The starting design is a nanobody, a single small antibody domain, placed against a RidA family protein from Actinomycetes. Here are the two chains, each numbered sequentially from its first residue.

Target: MNRFQQPEGLPPANGYSHVVSFSGTLVAVSGQIPMDANGQVVGADDPAEQIRQVFRNLGVALSAAGSDFTRIVKLTIYLTDMDDLSVFRKVRDEYLDPAAPPASSLIQVKGLVNPLFRVEIDALAVI

Starting design: DVQLQASGGGSVQAGGSLRLSCVASQNTSSFDLMGWYRQVPGSQRERVALIFLESISYAGSVEGRFTISRDNAKNSIYLQMNNLKPEDSAVYYCRATGRGLYWGQGTQVTVSS

Predicted complex (target, then binder):
């Protein structure tokens, strides 16, 4: 896996790689939501705890496929409120190495399947 | 700021055993993930063994030979490496993630044939 964080001719990246090239077995992780293994919403009024729970769920899914956080190629992040951007970046850095960031798309959406959810994240990884 | 101190590396003949230790400067149960990665010069770090939210996973190349464990009273994780092979030679790094992200300094493991 090779990360091209700031190729010449692209705008400054903040906390992501513009390009990641990879080979091997692809792992696609369905969008993770801020629910625990018992189906309970975590951090209903706490965006940081919601984001942390989503990263925990990503970790569980990656582990089931023999992958881990260091093997993430790309994240797609759906936020309902862009005021959560700074807290997302803070929590992301608790799980992902800022010296080796994945590719990323971050998008504001009008809503998620449950109105209590502020965040959903899917991932593409390799083994 | 959390520090991870890895130790227990060394030289051993093939078929031998080593036990690596990683001591954290704070309670190890506060992290979602703790575990071991290894790196051979010119390669990327590869997963060896992880404890993630009470679940344990191993790389296929070490499964059945290596055992990861945690002792929260000592803020430590361990890697018991049995039946070592020359291809296990690498620098071994401990890592912790969740509520922070930290790498330990590496410890060299050298397995001679």
């Amino acid at each position: 896996m090779n990360r091209f964080q700031q190729p010449e001719g692209l705008p400054p990246a903040n906390g992501y790689s513009h390009v990641v090239s990879f080979s091997g077995t692809l792992v696609a992780v369905s969008g993770q939501i801020p629910m625990d293994a018992n189906g309970q919403v975590v951090g209903a009024d706490d965006p940081a705890e919601q984001i942390r729970q989503v990263f925990r769920n990503l970790g569980v899914a990656l582990s089931a496929a023999g992958s881990d956080f260091t093997r993430i190629v790309k994240l797609t992040i759906y936020l309902t409120d862009m005021d959560d951007l700074s807290v997302f970046r803070k929590v992301r850095d608790e799980y992902l190495d800022p010296a080796a960031p994945p590719a990323s798309s971050l998008i504001q959406v009008k809503g998620l399947v449950n109105p209590l959810f502020r965040v959903e994240i899917d991932a593409l990884a390799v083994i | 700021d959390v520090q991870l101190q890895a130790s227990g590396g060394g030289s051993v003949q093939a078929g031998g055993s080593l036990r690596l230790s990683c001591v954290a400067s704070q309670n190890t149960s506060s992290f979602d993930l703790m575990g071991w990665y290894r790196q051979v010069p010119g390669s990327q770090r590869e997963r060896v063994a992880l404890i993630f939210l009470e679940s344990i996973s191993y790389a296929g190349s070490v499964e059945g030979r290596f055992t990861i464990s945690r002792d929260n009273a000592k803020n430590s994780i361990y890697l018991q490496m049995n039946n070592l092979k020359p291809e296990d030679s690498a620098v071994y790094y401990c890592r912790a993630t969740g509520r922070g992200l930290y790498w330990g300094q590496g410890t060299q493991v050298t397995v001679s044939s």

The nanobody's three loops sit mostly over target helices. In the first loop, the binder's D32 forms a salt bridge with the target's R56 and a hydrogen bond to its Y95. In the second, F52 lies against R56, G59, V60 and F69, while L53 covers R56. In the third, R99 pairs with E49, and L101 rests on Y95, L96 and D97. Framework residues Y37, Q44 and R47 hold the edge of the site, around M1, G66, D68 and T70.

Structures and outcomes alike are computed, not measured: a structure prediction model proposes each complex, and its scoring of the interface decides how each change is judged. Each mutant is compared with the incumbent, the best design so far, and replaces it only by ranking better.

What happens if D32 loses its acid, in the change D32A? The aspartate touches both R56 and Y95, bonding to each.

D32A is strongly disfavored by the calculation, and the incumbent stays. The model can no longer place residue 32 reliably. Alanine has neither charge nor hydrogen-bonding side chain, so R56 probably loses its partner.

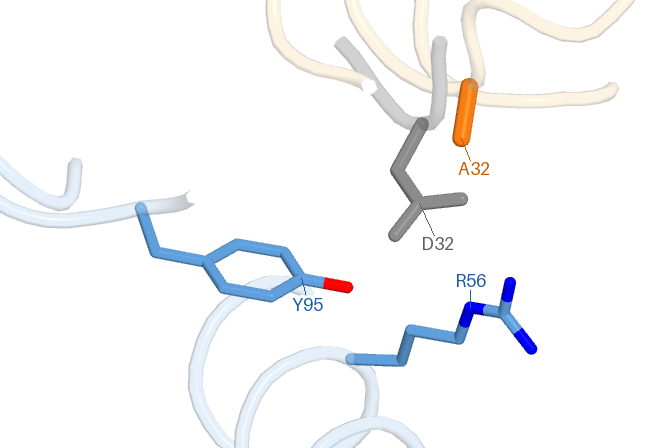
Close-up of D32A laid onto the earlier design's pose, with the old side chain in gray, the new one in orange and the target's R56 and Y95 in blue. In every panel, a dashed line is a polar contact in that particular model; the text goes by what most predictions agree on, which may be fewer bonds.

Does the second loop need an aromatic ring? The change is F52L, at a residue that lies against the target's R56, G59, V60 and F69.

The mutant ranks better and becomes the incumbent. L52 keeps G59 and V60 but gives up R56 and F69, while the binder's T97 now rests on Y95. Fewer contacts at the changed position do not explain a gain, so the cause stays open.

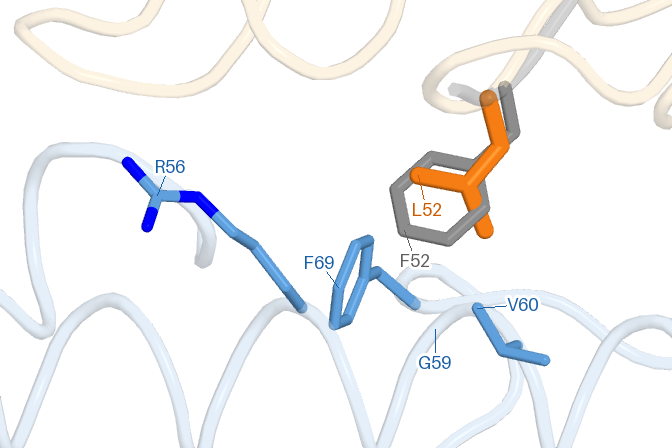
Close-up of F52L with the target's R56, G59, V60 and F69.

T97 now leans on the target's Y95. Would a greasier side chain do more there, as in T97I?

The calculation sees no real difference, so the incumbent is kept. I97 reaches F69 as well as Y95, but contacts nearby disappear: D32 no longer lies against Y95, R95 drops its hydrogen bond to the backbone of Y95, and G98 loses a backbone-to-backbone bond with E94. Perhaps the added hydrophobic contact and these losses roughly cancel.

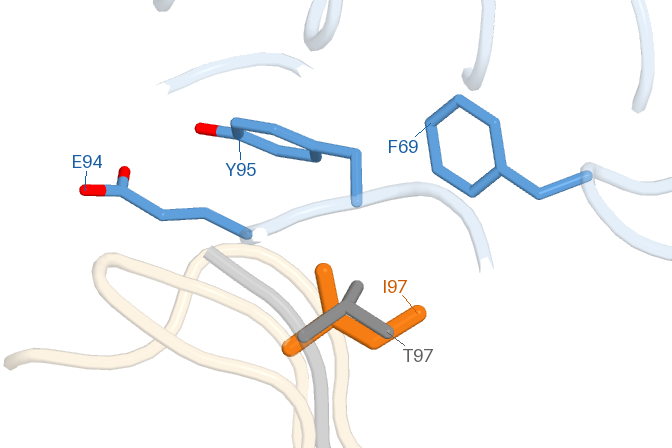
Close-up of T97I with the target's F69, E94 and Y95.

G100 only grazes the target's E94. With acids close by, how does a positive charge fare, in G100K?

This mutant ranks worse, and the incumbent remains. K100 merely brushes D93 and E94, with no salt bridge to show for its charge. T97 gains contact with E94, including a hydrogen bond to its backbone, but G98 loses its backbone bond there, and R99 loses both its salt bridge with E49 and its contact with R52. The loss of an established charge pair is a likely cost.

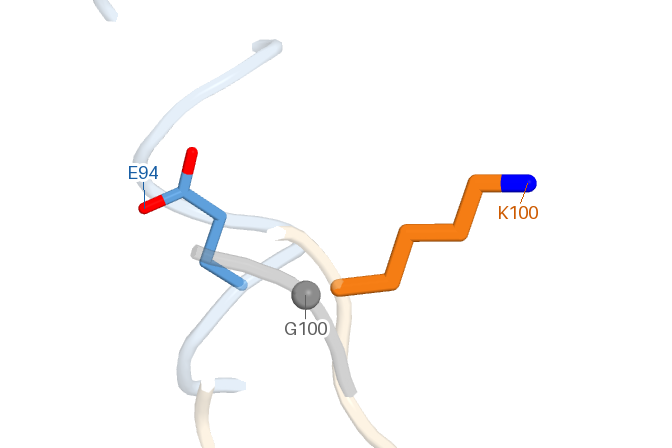
Close-up of G100K with the target's E94.

Two changes come together next: L52G and T97P. L52 rests on the target's G59 and V60, and T97 on Y95. Can the interface absorb both?

The pair is disfavored by a wide margin, and the incumbent holds. Neither new residue gets a dependable placement. Glycine removes a hydrophobic side chain and proline stiffens the backbone, so either could plausibly do harm, but nothing here separates them.

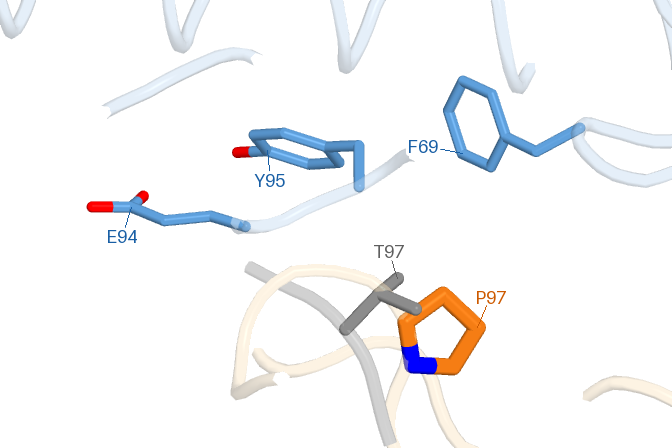
Close-up of T97P laid onto the earlier design's pose, with the target's F69, E94 and Y95.

Now consider S55R with G98F. S55 has no lasting contact with the target, while G98 shares a backbone-to-backbone hydrogen bond with E94. What do two much larger side chains do?

The mutant is favored by the calculation and takes over as incumbent. R55 lies along V60, whereas F98 finds no lasting target contact of its own. T97 gains a hydrogen bond to the backbone of E94. R99 gives up its own backbone bond to E94, but also moves out of the neighborhood of the like-charged R56. The new contact at V60 may help, though the two changes cannot be credited separately.

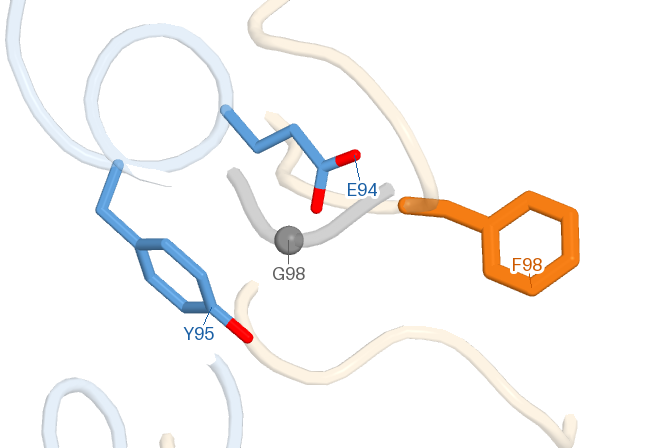
Close-up of G98F with the target's E94 and Y95.

L33 sits against the target's F69. Is methionine, also hydrophobic but longer and more flexible, an even swap in L33M?

L33M ranks far worse, so the incumbent stays. M33 touches both F69 and Y95, and R55 picks up S63, yet the whole pose shifts. Y37 loses its hydrogen bond to D68 and its contact with T70, and R47 loses its bond to the backbone of G66. The likely lesson is that a local gain does not pay for a disturbed framework edge.

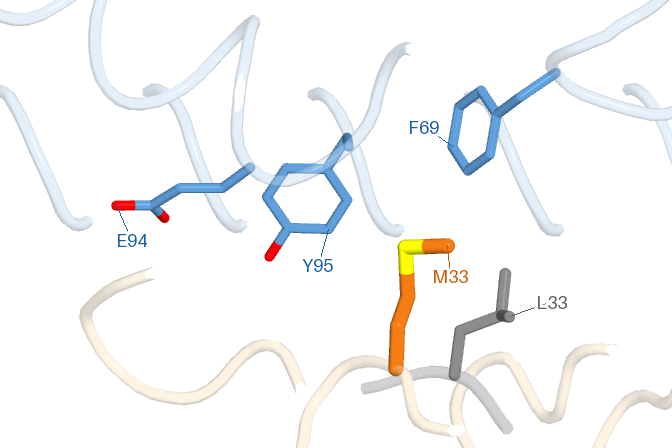
Close-up of L33M with the target's F69, E94 and Y95.

What if L101, which rests on the target's E94, Y95 and L96, becomes a larger aromatic with a hydroxyl, in L101Y?

The calculation disfavors it heavily, and the incumbent is unchanged. Y101 has no trustworthy position in the model. Its extra bulk may simply not fit where leucine does.

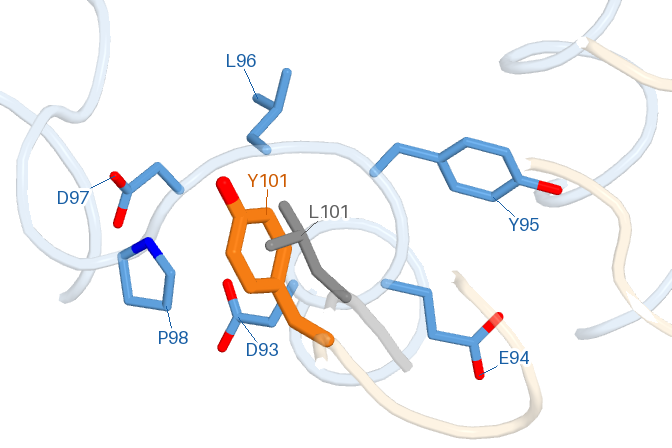
Close-up of L101Y with the target's D93, E94, Y95, L96, D97 and P98.

Take M34V together with T97I. M34 makes no lasting contact with the target. T97 touches E94 and Y95 and hydrogen-bonds to the backbone of E94. Does the pair help?

It ranks better and becomes the incumbent. V34 still does not touch the target, while I97 trades E94 for hydrophobic contact with F69 and Y95. L101 also lets go of E94. T97I made no real difference alone in an earlier design, so V34 may matter from within the binder, or the altered surroundings may suit I97 better. The contacts do not settle which.

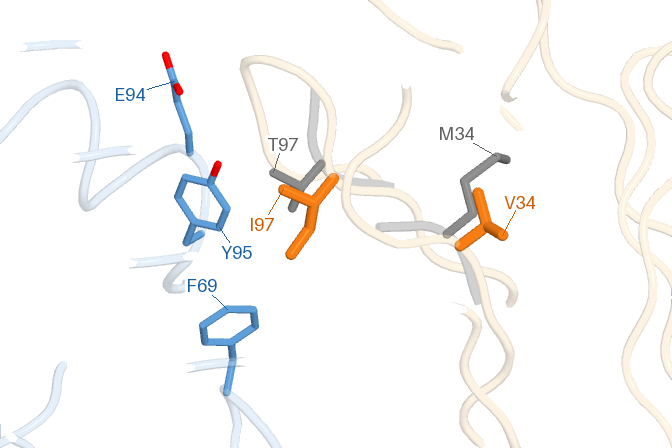
Close-up of T97I and M34V with the target's F69, E94 and Y95.

L53 lies against R56, a positively charged target residue. Would a negative charge serve better, in L53D?

No: the mutant ranks far worse, and the incumbent stands. D53 keeps no lasting contact and forms no salt bridge with R56. The leucine's hydrophobic contact is probably lost without any charge pairing in return.

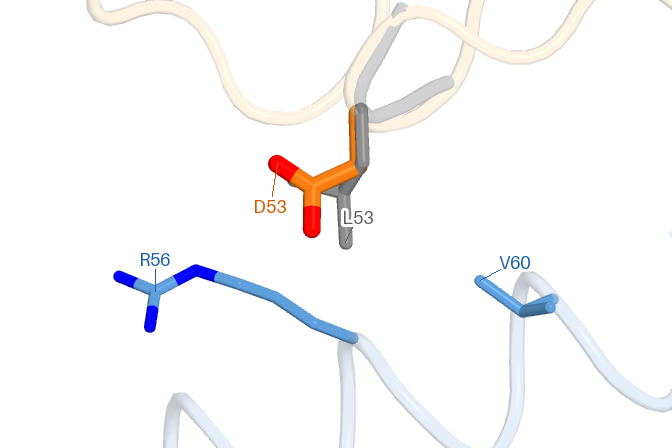
Close-up of L53D with the target's R56 and V60.

Next, L52F restores the ring at position 52, while F98Y adds a hydroxyl at 98. L52 rests on G59 and V60; F98 has no lasting contact. Where does this pair land?

It comes out level with the incumbent, which is retained. F52 regains R56 and F69 alongside G59 and V60, and Y98 still touches nothing steadily. Elsewhere, L33 leaves F69, S57 loses its hydrogen bond to S63, and R99 again sits near the like-charged R56. Gains and losses plausibly offset one another.

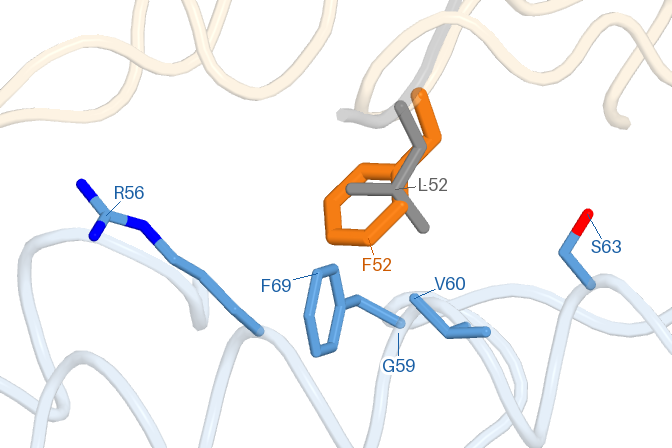
Close-up of L52F, in the mutant that also carries F98Y, with the target's R56, G59, V60, S63 and F69.

How much depends on the shape and size of the third loop's hydrophobic residues? I97L reshapes one that touches F69 and Y95; L101A trims one that touches Y95 and L96.

Together they rank worse, and the incumbent stays. L97 keeps both of its predecessor's partners, but A101 only skims D93, E94 and L96. Alanine's small side chain leaves less hydrophobic surface to bury, which may be the cost, though the pair was not tested apart.

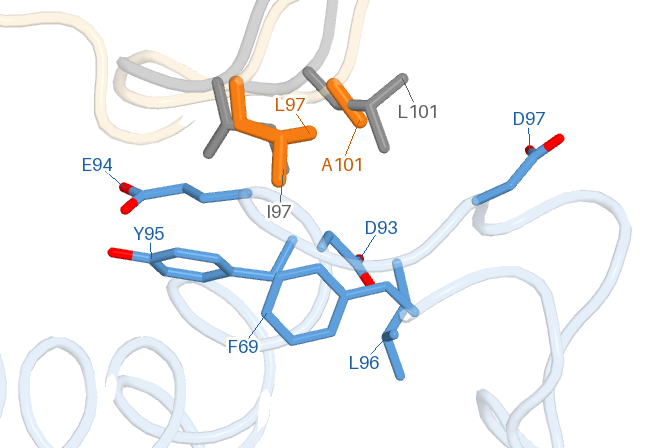
Close-up of L101A and I97L with the target's F69, D93, E94, Y95, L96 and D97.

S57 hydrogen-bonds to the target's S63, and G100 just grazes E94. What follows from S57Y and G100P in one mutant?

It is strongly disfavored, leaving the incumbent in place. The model cannot settle either residue. Tyrosine is far bulkier than serine, and proline is far less flexible than glycine; either could be responsible.

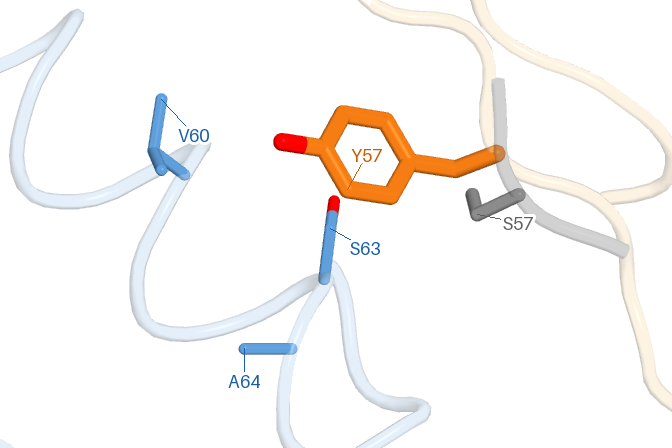
Close-up of S57Y with the target's V60, S63 and A64.

R99 bridges to E49 and rests on R52, despite the like charge there. L52 touches G59 and V60. Now reverse the charge with R99D, and add L52F. How does the mutant rank?

Far worse; the incumbent survives. F52 reaches R56, G59, V60 and F69, but D99 only grazes E94, another acid. L101 gains D97, while D32 loses contact with Y95, L33 with F69 and Y37 with D68. A negative charge near the target's acids is the likely problem, although this mutant alone cannot prove it.

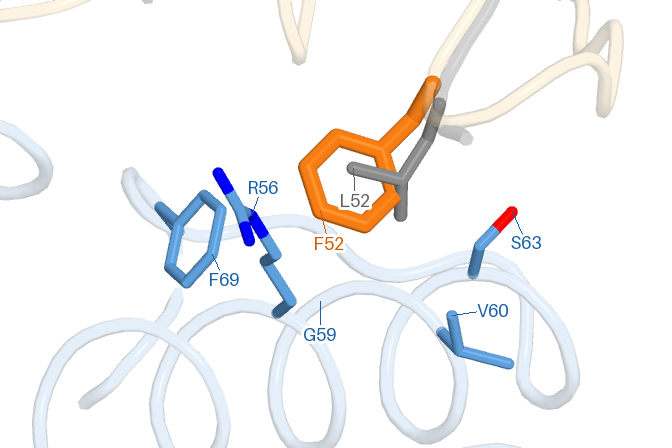
Close-up of L52F, in the mutant that also carries R99D, with the target's R56, G59, V60, S63 and F69.

And R99D by itself, with L52 left alone and the same salt bridge to E49 at stake?

It too is disfavored by a large margin, and the incumbent remains. D99 again only skims E94, and both D32 and L101 lose contact with Y95. This isolates the effect: reversing the charge at 99 is enough to do the damage, probably by replacing attraction to E49 with repulsion.

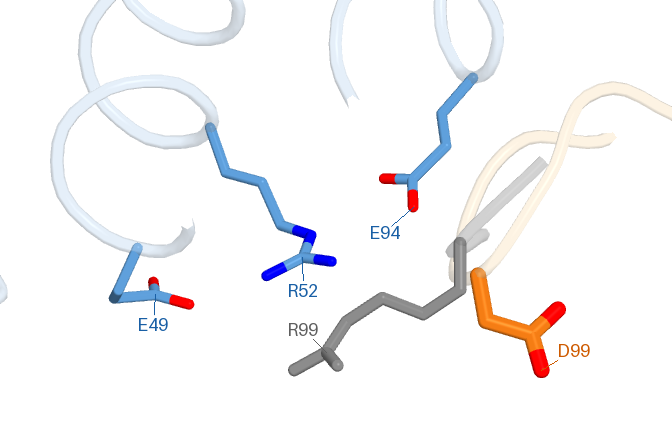
Close-up of R99D with the target's E49, R52 and E94.

Suppose the charge at 99 is removed rather than reversed. R99N puts a neutral, polar side chain where arginine pairs with E49 and rests on R52. Is that tolerated?

The mutant ranks worse, though not by the wide margin of R99D, and the incumbent is kept. N99 lightly touches R52 and E94, and L101 loses Y95. A neutral side chain avoids repelling the acids but cannot replace the salt bridge, which fits the intermediate result.

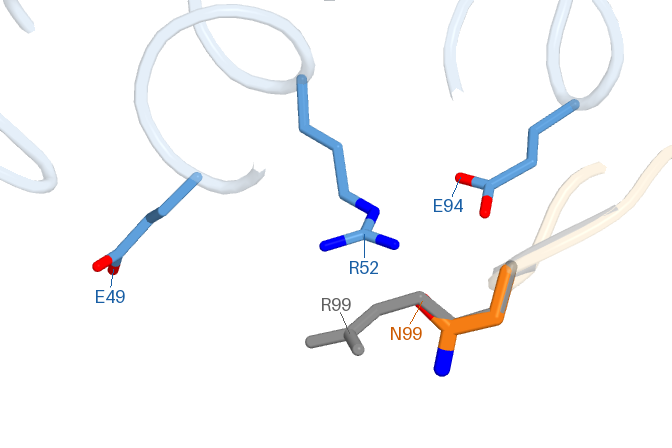
Close-up of R99N with the target's E49, R52 and E94.

Two leucines change at once in L33H and L53M. The first touches F69, the second R56. Do an imidazole and a longer hydrophobic chain suit those places?

The calculation ranks the pair far worse, so the incumbent stays. Neither residue can be placed with confidence. Histidine is more polar than leucine and may sit poorly beside F69, but the share owed to L53M is unknown.

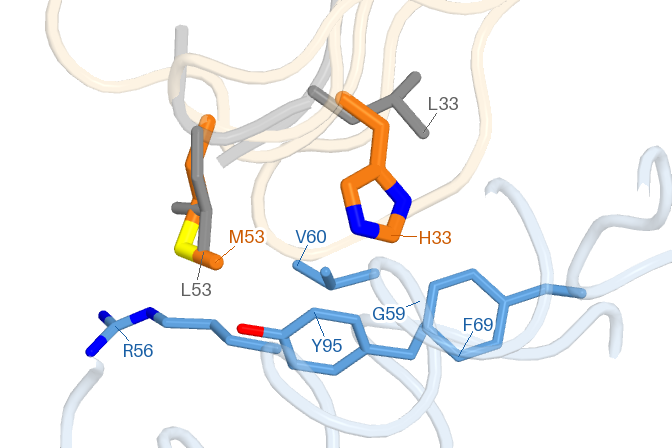
Close-up of L53M and L33H with the target's R56, G59, V60, F69 and Y95.

R99Q keeps a long polar side chain but drops the charge that pairs with E49. G100T adds a side chain where glycine only grazes E94. Is length without charge enough?

The mutant is heavily disfavored, and the incumbent holds. Neither position is modelled dependably. Losing the charge at 99 probably hurts, as R99N suggests, but G100T may add to the harm.

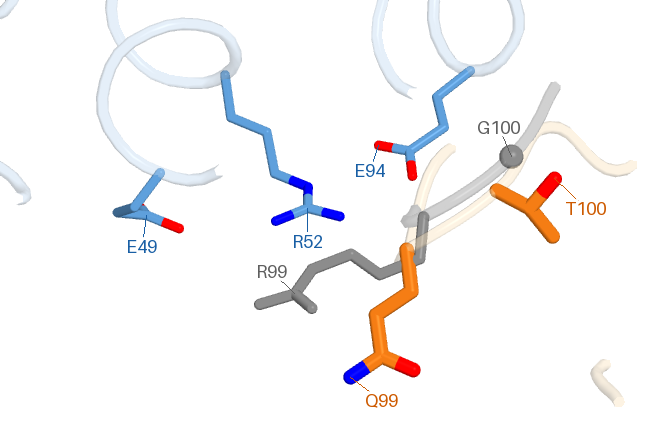
Close-up of R99Q and G100T with the target's E49, R52 and E94.

What of L53S with L101F? L53 covers R56, and L101 rests on Y95 and L96. One side chain shrinks and turns polar; the other becomes a ring.

The pair ranks far worse, and the incumbent is not replaced. S53 merely brushes V60. F101 touches L96, D97 and P98 and gains a backbone-to-backbone bond with E94, but leaves Y95; R47 also gains contact with G66. The new contacts evidently do not compensate, perhaps because serine offers R56 so little hydrophobic cover.

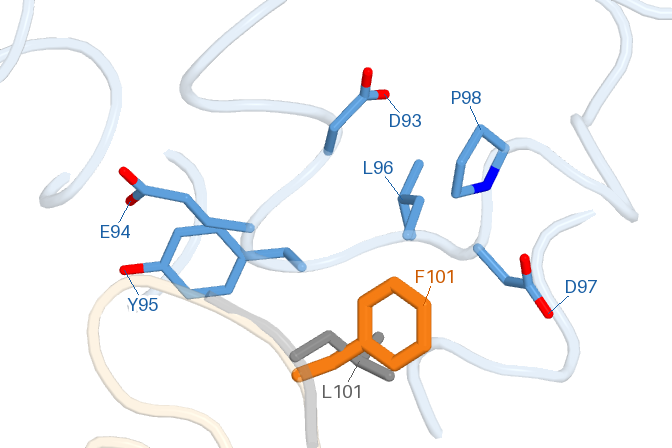
Close-up of L101F with the target's D93, E94, Y95, L96, D97 and P98.

Which design is best overall? It is the one that carries F52L, S55R, G98F, M34V and T97I, and it ranks far better than the start. Its interface is modelled with confidence, but whether it really binds is unknown.

Final design: DVQLQASGGGSVQAGGSLRLSCVASQNTSSFDLVGWYRQVPGSQRERVALILLERISYAGSVEGRFTISRDNAKNSIYLQMNNLKPEDSAVYYCRAIFRGLYWGQGTQVTVSS

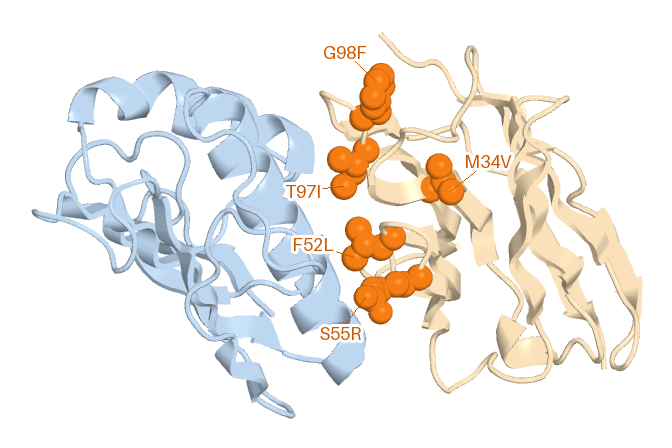
The whole final complex, with the target in pale blue, the binder in pale orange and the side chains that differ from the start as orange spheres.

What, then, does this target want from a binder? The predictions favor two charged anchors. An acid at 32 meets R56 and Y95, and alanine there is heavily penalized. A positive charge at 99 meets E49: aspartate alone is far worse and asparagine worse, while glutamine failed only in company with G100T.

Around those anchors, they favor well-fitted hydrophobic side chains. Leucine at 33 faces F69, and even methionine is costly. Leucine at 53 covers R56; aspartate fails there, and methionine and serine failed only within pairs. Leucine at 101 serves Y95 and L96; tyrosine fails alone, while alanine and phenylalanine did poorly in pairs. Position 52 accepts leucine, and perhaps phenylalanine too, since restoring it alongside F98Y changed little. Isoleucine at 97 suits F69 and Y95, but its benefit appeared only together with M34V. Arginine at 55 can lie along V60, though its value was never separated from that of F98.

The predictions also favor keeping the framework contacts of Y37 and R47 around G66, D68 and T70, because the mutant that disturbed them fared badly. What to avoid is an acid at 99 or 53, and lysine at 100. Proline or threonine at 100, proline at 97 and tyrosine at 57 deserve caution rather than a verdict, since each was tried only alongside another change. More contacts do not guarantee a better rank: F52L gained while touching less, and L33M lost while touching more at its own position.